The starting design was an antibody Fv set against a largely helical face of a MmcQ/YjbR family DNA-binding protein from Bacillota.

Target sequence: MTFQETISAYIQERYQITPDFPFKKHPDYLVFRHPRNAKWFALIMPLDAQLLGATENKQLTILTVKLAPELIALLKNQPGYFPAYHMNKEHWLSLSEEIPLSQVFSFIDESYQRSY

Starting design: VH: QVQLLESGGKLVKPGGSLRLSCAASGFTFSDYGMIWIRQAPGKGLEWISYISSSGYSAIYADSLMGRFTISRDNAKNSLYLQMNSLRTEDTAVYYCARFPAVTVRGIGTVFVIDHWGQGTLVTVSS VL: DIVMTQSPLSLPVTPGEPASISCRSSQSVVDSKGLKYLEWYLQKPGQSPQLLIYLASKRFSGVPDRFSGSGSGTDFTLKISRVEAEDAGVYYCMQSLLLPLTFGGGTKVEIK

Predicted starting complex, target first:
């Protein structure tokens, strides 16, 4: 399964949420919304790896989640993490598929809870 | 006044398990990320783990992978460290600590270890 | 891991004299925006550590102005302009740029 499929399956199984596709210019961008208030808590965006400074010409799938500011401060300089793509950098962080899935799932849970 | 009080440190045999507790008071516990740090007798300081203010995210030092679990109960203002498969090199004073933002105008915001508990001694010996 | 190296290991000081402690990191602890992820802690005898300096040079609340921090890149210094008896203890630098958070080995300041 792809990174996107794995994340979508986790969110569906745990929260019973299917994604929206709100970006007309980027129909492959997925957004997951908290059902209580419709706030975004997870974004999945396929990006050219060169937009993130890589020299390889390949597509990279980025997950963007809302995290505790102190957790962002701990992670933002670590390999596989990036300043939030298109979202507020104080409250959001982007990560790649190189991050272990168990950690990815915990960040999704953190983001879901923080969006409550 | 911020207070952090660790408990649960004692003598255990190698291969044993132990759960440490940290009671928090004098601040809104659920607003703060928390950290465990240890200090072997006569040695320096070693970061062990972090847990987010919500309790959903935890990060561990690689050397401790799979043996230690950090958790928290925000309703009880309590932080925990479950230690399994203990080794003699785990002998240390264990500190809990909180991890606030500190903002300096014109410079930026960092997160620092501003308050440490008094520590609890874990001794792992046959 | 970023290795933090402190010198000297032990620093005997006469009260009222200055003291200087060096901390070196195995790689830069300064990010692309110039933020210096370097902190100093003091562990007084029989006590837990306390924060002195953050962002390499900023004194934490309640820390006397005789403490100052400086440096950039991989080289950092803590200075005490006039050492007092209450300044005895072990001083630790810490970097917070990369996980794991790592501390220097400590510098023991002793009052002669």
């Amino acid at each position: 399964m792809t990174f996107q499929e794995t994340i979508s399956a986790y969110i569906q199984e745990r929260y019973q949420i299917t994604p929206d596709f709100p970006f007309k210019k980027h129909p492959d961008y997925l957004v997951f919304r908290h059902p209580r208030n419709a706030k975004w808590f997870a974004l999945i965006m396929p990006l050219d790896a060169q937009l993130l400074g890589a020299t390889e010409n390949k597509q990279l799938t980025i997950l963007t989640v809302k995290l505790a500011p102190e957790l962002i401060a701990l992670l933002k300089n670590q390999p596989g993490y990036f300043p939030a793509y298109h979202m507020n950098k104080e409250h959001w962080l982007s990560l790649s598929e190189e991050i272990p899935l168990s950690q990815v799932f915990s960040f999704i849970d953190e983001s879901y809870q923080r969006s409550y | 006044q911020v207070q952090l009080l660790e408990s649960g440190g004692k003598l255990v045999k190698p291969g044993g398990s132990l759960r440490l507790s940290c009671a928090a008071s004098g601040f809104t516990f659920s607003d703060y990320g928390m950290i465990w740090i240890r200090q072997a007798p006569g040695k320096g300081l070693e970061w062990i783990s972090y847990i987010s203010s919500s309790g959903y995210s935890a990060i561990y030092a690689d050397s401790l992978m799979g043996r230690f679990t950090i958790s928290r109960d925000n309703a009880k203002n309590s932080l925990y460290l479950q230690m399994n498969s203990l080794r003699t090199e785990d002998t240390a004073v264990y500190y809990c600590a909180r991890f606030p933002a500190v903002t300096v105008r014109g410079i930026g915001t960092v997160f620092v270890i501003d308050h440490w508990g008094q520590g609890t001694l874990v001794t792992v010996s046959s | 891991d970023i290795v933090m190296t402190q010198s000297p290991l032990s620093l005997p000081v006469t009260p009222g004299e200055p003291a200087s402690i060096s901390c070196r990191s195995s790689q830069s602890v300064v990010d692309s925006k110039g933020l210096k992820y370097l902190e100093w802690y003091l562990q007084k005898p029989g006590q837990s550590p306390q924060l002195l300096i953050y962002l390499a040079s900023k004194r934490f609340s309640g820390v006397p102005d005789r403490f100052s921090g400086s440096g950039s890149g991989t080289d950092f210094t803590l200075k005490i302009s006039r050492v007092e008896a209450e300044d005895a203890g072990v001083y630790y630098c810490m970097q917070s740029l990369l996980l794991p958070l790592t501390f220097g080995g400590g510098t023991k300041v002793e009052i002669k």

Binder residues carry the prefix H: (heavy chain) or L: (light chain), target residues have none, and numbering is sequential along each chain. All structures and binding effects were computed, not measured.

CDR-H2 lay across two helical segments of the target. H:Y50 and H:I59 covered L71, L74 and L75, while H:S52, H:S54 and H:S57 hydrogen-bonded to E110 and H:Y56 rested on D109, E110 and Q113. CDR-H3 placed H:F99 on L74 and H:F111 on E70 and A73, and CDR-L3 met the loop residues N77 and Q78.

## Mutant 1

H:S57→D ranked far worse than the starting design. The serine had packed against F107 and hydrogen-bonded to E110. Aspartate bonded to S106 instead and set a negative charge beside E110, which also lost its bonds to H:S52 and H:S54. Repulsion between the carboxylates probably disrupted this polar cluster.

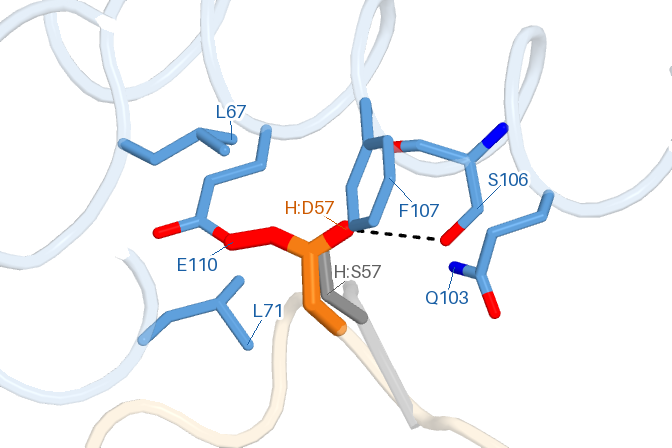
H:S57→D, with the old side chain in gray, the new one in orange and target residues, including S106, F107 and E110, in blue. In every panel, a dashed line is a polar contact in that particular model; some don't hold up in repeat predictions, and the text doesn't count them.

## Mutant 2

For H:S57→D + L:D31→I, predicted affinity was far lower than at the start. The aspartate again sat near E110, and the serine hydrogen bonds to it vanished. In CDR-L1, L:D31 had only grazed N77, and isoleucine found no lasting contact, so the added swap offered no apparent compensation.

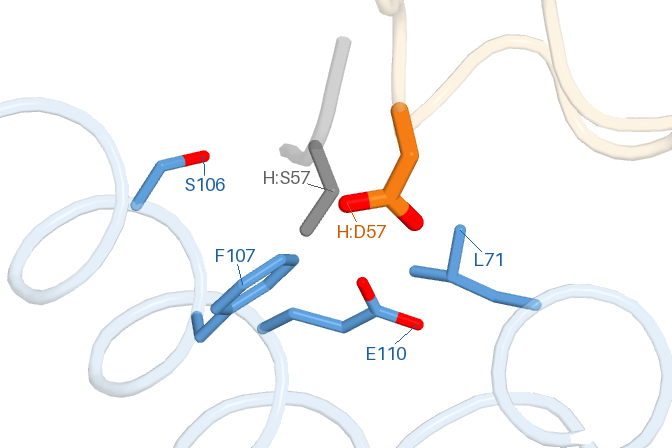
H:S57→D with target residues L71, S106, F107 and E110.

## Mutant 3

H:S52→E + H:F111→Y ranked better than the start and became the running best. Glutamate traded the serine's bond to E110 for a salt bridge with R114 and packing against L71 and E110. H:S53 also bonded to R114, and H:Y50 and H:S57 to the target backbone, although H:S54 let go of E110. The new tyrosine kept E70 and A73 and added P69. Pairing with R114 may have offset the glutamate's closeness to E110, but neither swap was tested alone.

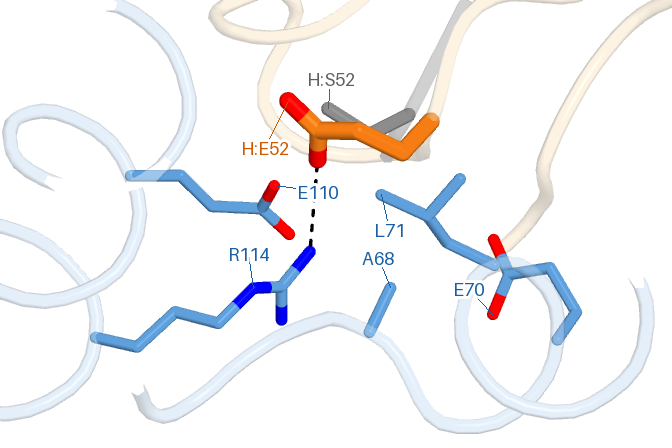
H:S52→E with target residues including L71, E110 and R114.

## Mutant 4

H:Y56→E + L:L101→V was computed to be strongly unfavorable relative to the running best. Glutamate formed a salt bridge with R114 but gave up the ring's packing on D109, E110 and Q113, and the shorter valine lost a marginal contact with L74. The binder shifted, breaking the bond from H:Y50 to the L71 backbone. The new ion pair apparently could not make up for these losses.

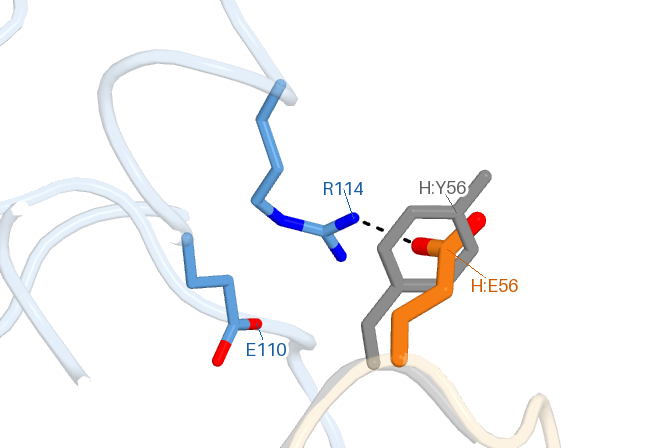
H:Y56→E with target E110 and R114, the old binder superimposed on the new pose.

## Mutant 5

H:Y50→N + H:Y56→V ranked far worse than the running best. H:Y50 had packed against E70, L71 and L74, bonding to E70 and the L71 backbone, while H:Y56 covered the other helical segment. The mutant could not be placed reliably, so its contacts were unknown. Removing both broad aromatic surfaces was a plausible cause.

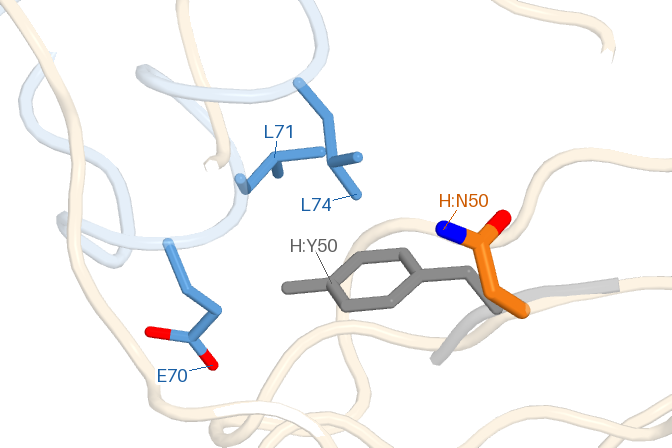
H:Y50→N laid onto the earlier design's pose, with target E70, L71 and L74.

## Mutant 6

H:Y32→R left predicted affinity essentially unchanged and was not kept. Tyrosine and arginine alike merely brushed E70, suggesting that this CDR-H1 side chain lay too far out for a positive charge to help.

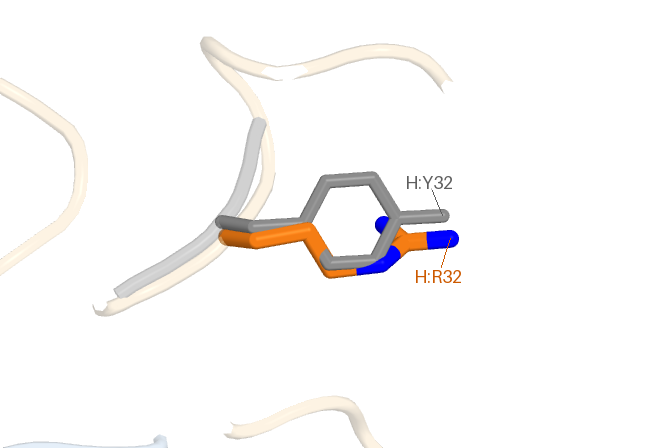
H:Y32→R, with no target residue near enough to be drawn.

## Mutant 7

With H:G33→R, predicted affinity was far lower than for the running best. This CDR-H1 glycine had hydrogen-bonded to E70 through its backbone. No dependable pose emerged for the mutant, but a backbone so near the target may have left no room for arginine, despite its complementary charge.

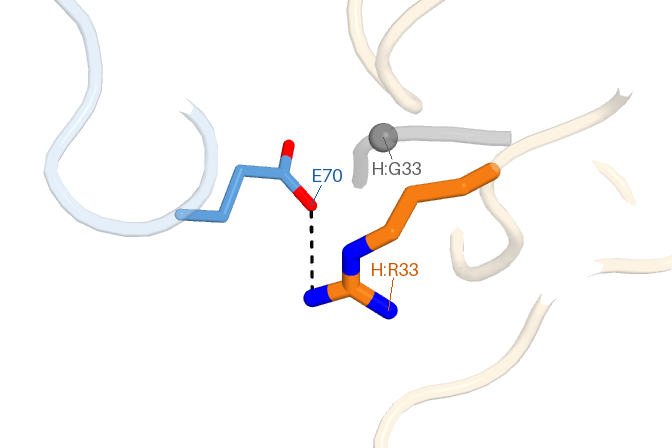
H:G33→R with target E70.

## Mutant 8

H:I59→Y + L:L99→V ranked far worse than the running best. The heavy-chain side chain moved from L71 to L75 and Q103, while valine kept the Q78 contacts and added L74. Hydrogen bonds from H:S53 to R114 and from H:S57 to the S106 backbone were lost. The bulkier tyrosine may have displaced CDR-H2, though the valine could also have contributed.

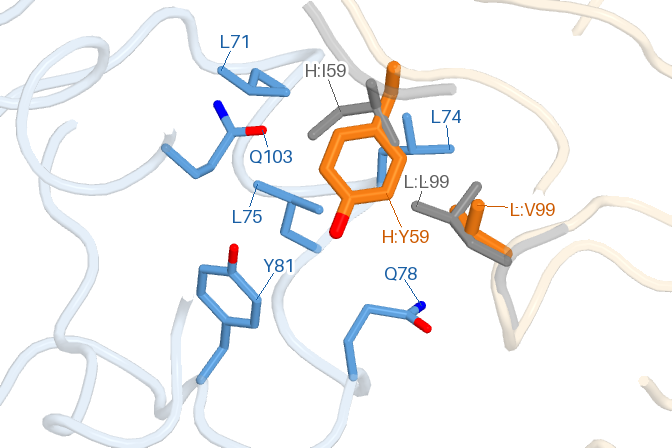
H:I59→Y + L:L99→V with target residues including L71, L74, L75, Q78 and Q103.

## Mutant 9

L:L97→E + L:L101→Y was computed to be about neutral, and the running best stood. Glutamate preserved the leucine's packing on N77 and its bond to Q78, a backbone interaction that needs no particular side chain. Tyrosine made fuller contact with L74, but this brought no evident net gain.

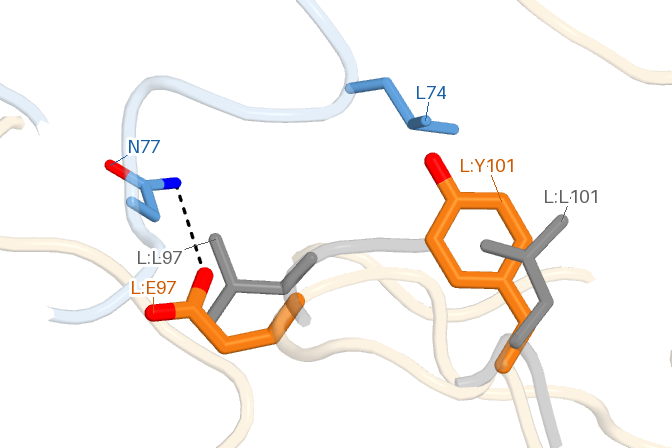
L:L97→E + L:L101→Y with target L74 and N77.

## Mutant 10

H:Y56→G gave lower predicted affinity than the running best. Where the ring had spanned D109, E110 and Q113, glycine scarcely reached E110, and the bonds from H:G33 to E70 and H:Y50 to L71 also disappeared. This single swap suggested that the ring's packing mattered, although added loop flexibility may have played a part.

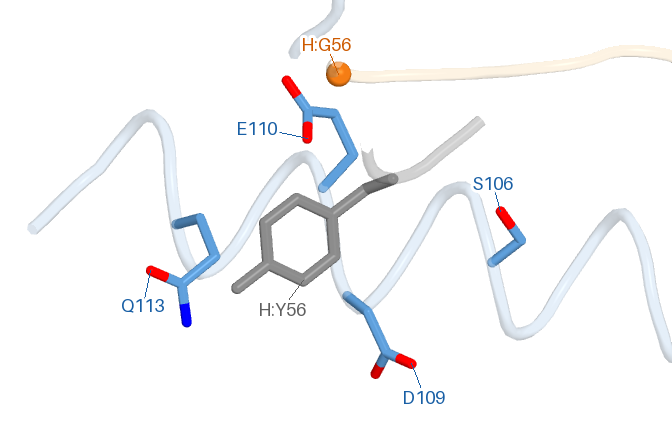
H:Y56→G with target S106, D109, E110 and Q113.

## Mutant 11

H:Y111→M ranked about level with the running best and was not retained. Methionine held on to E70 and A73 and exchanged P69 for L74. A flexible hydrophobic side chain thus seemed able to stand in for the ring at this CDR-H3 position.

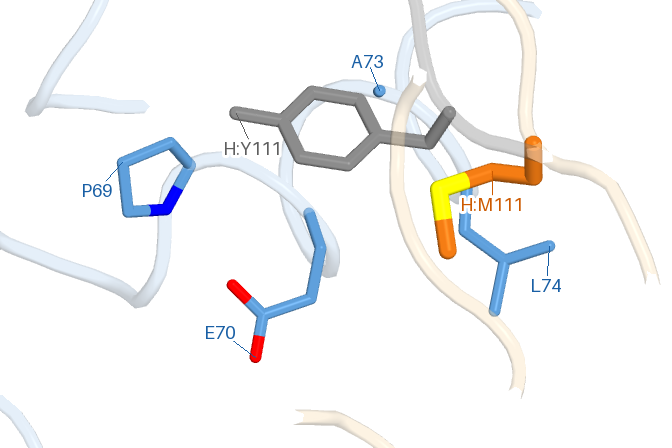
H:Y111→M with target P69, E70, A73 and L74.

## Mutant 12

H:Y111→F + L:L99→F was computed to be highly unfavorable against the running best. The heavy-chain phenylalanine touched E70, A73 and L74, as the tolerated methionine had. The light-chain phenylalanine kept the backbone bond to Q78 but packed on L74 in place of Q78. Extra bulk at L:99 was the likelier cause, though it was not tested alone.

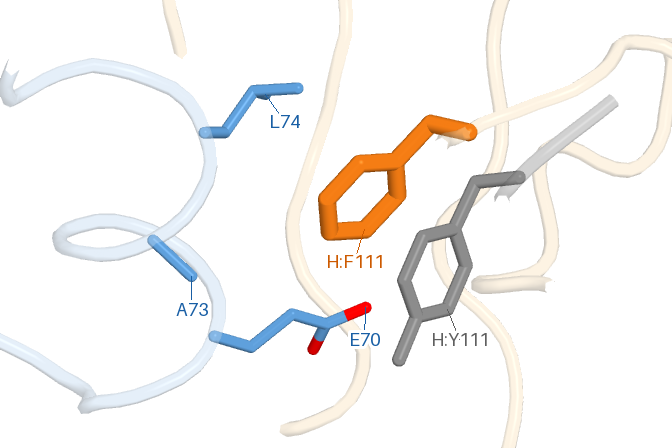
H:Y111→F with target E70, A73 and L74, the old binder superimposed on the new pose.

## Mutant 13

Predicted affinity for H:Y111→W was far lower than for the running best. Tryptophan left P69 and E70 to lie on A73 and L74, and H:G33 and H:Y50 lost contacts with E70. Those latter losses also accompanied methionine, so the more telling difference may have been the large indole's own failure to fit against E70.

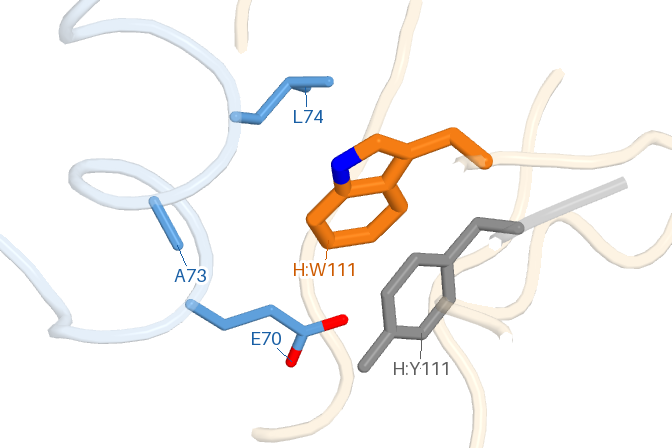
H:Y111→W with target E70, A73 and L74, the old binder superimposed on the new pose.

## Mutant 14

H:P100→A ranked better and was carried forward as the new running best. Neither residue made a stable contact with the target. Elsewhere, H:S53 gained hydrogen bonds to E70 as H:Y50 lost its own, and H:I59 reached L75. Similar changes around E70 occurred in mutants that did not improve, so the contacts did not readily explain the result. Removing proline's backbone constraint may have let CDR-H3 settle more comfortably.

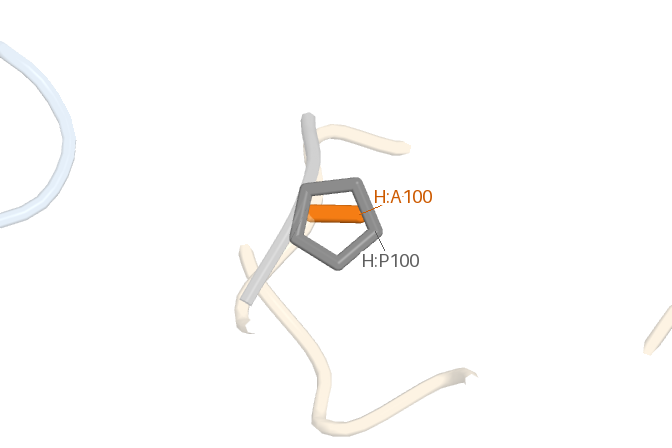
H:P100→A, with no target residue near enough to be drawn.

## Mutant 15

H:Y111→F + L:L97→I made no appreciable difference to predicted affinity, leaving the running best in place. Both new residues reproduced their predecessors' contacts, and L:Y37 gained a hydrogen bond to K76. The hydroxyl of H:Y111 therefore appeared dispensable in this background.

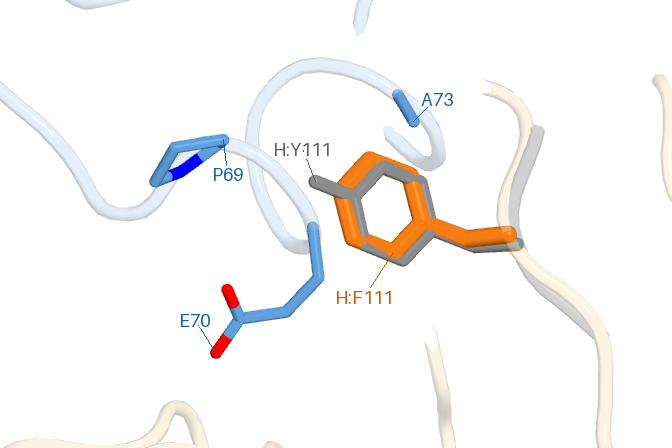
H:Y111→F with target P69, E70 and A73.

## Mutant 16

H:Y56→R ranked worse than the running best. Arginine kept E110 and Q113 and formed a salt bridge with E110, but it lost D109 and came close to the like-charged R114. Meanwhile, H:E52 lost its salt bridge to R114 and its packing on L71 and E110. The new ion pair seemed to come at the expense of the existing one.

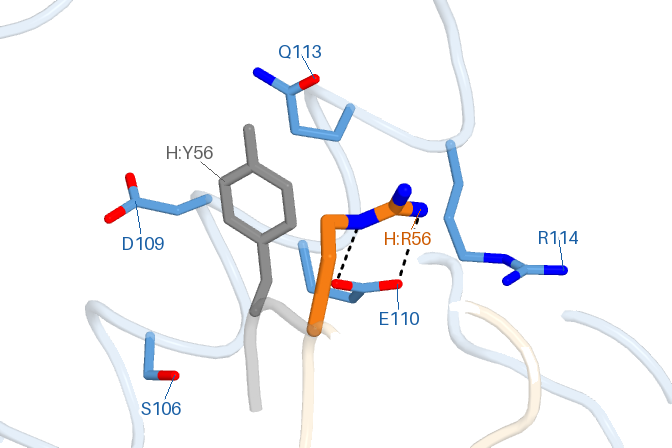
H:Y56→R with target residues including D109, E110, Q113 and R114.

## Final design and target preferences

The best design overall was mutant 14, which carried H:S52→E + H:P100→A + H:F111→Y. It ranked far better than the start, and its interface was predicted with confidence.

Final design: VH: QVQLLESGGKLVKPGGSLRLSCAASGFTFSDYGMIWIRQAPGKGLEWISYIESSGYSAIYADSLMGRFTISRDNAKNSLYLQMNSLRTEDTAVYYCARFAAVTVRGIGTVYVIDHWGQGTLVTVSS VL: DIVMTQSPLSLPVTPGEPASISCRSSQSVVDSKGLKYLEWYLQKPGQSPQLLIYLASKRFSGVPDRFSGSGSGTDFTLKISRVEAEDAGVYYCMQSLLLPLTFGGGTKVEIK

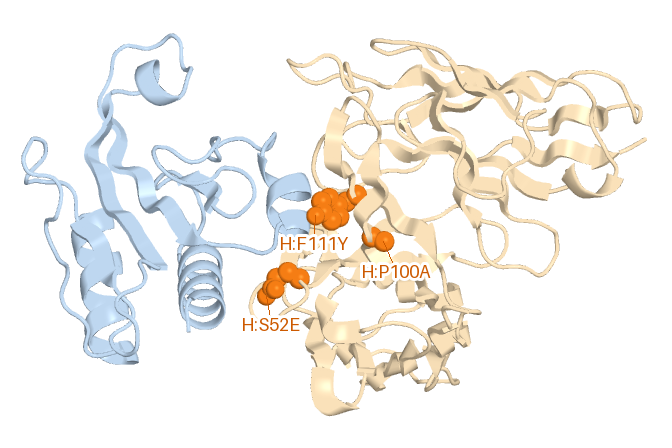
The whole final complex, with the target in pale blue, the binder in pale orange and side chains that differ from the start as orange spheres.

The predictions favored a binder that covered L71, L74 and L75 with aromatic or aliphatic side chains (H:Y50, H:I59 and H:F99) and offered polar partners to the surrounding charges. H:G33 and H:S53 bonded to E70, a neutral hydroxyl at H:57 bonded to E110, and glutamate at H:52, introduced in a double swap, paired with R114. Tyrosine was preferred at H:56 and alanine over proline at H:100, while H:111 accepted tyrosine, methionine and apparently phenylalanine. CDR-L3 held Q78 through backbone bonds, with L:97 tolerant of change and leucine the safest choice at L:99.

The predictions argued against aspartate at H:57, arginine at H:33, tryptophan at H:111 and loss of the ring at H:56. With less certainty, because the swaps were paired, they also disfavored shrinking H:Y50 or enlarging H:I59. Since E110 and R114 lay close together, a charge that paired with one risked repelling the other, and no salt bridge from H:56 came with a ranking as good as tyrosine's.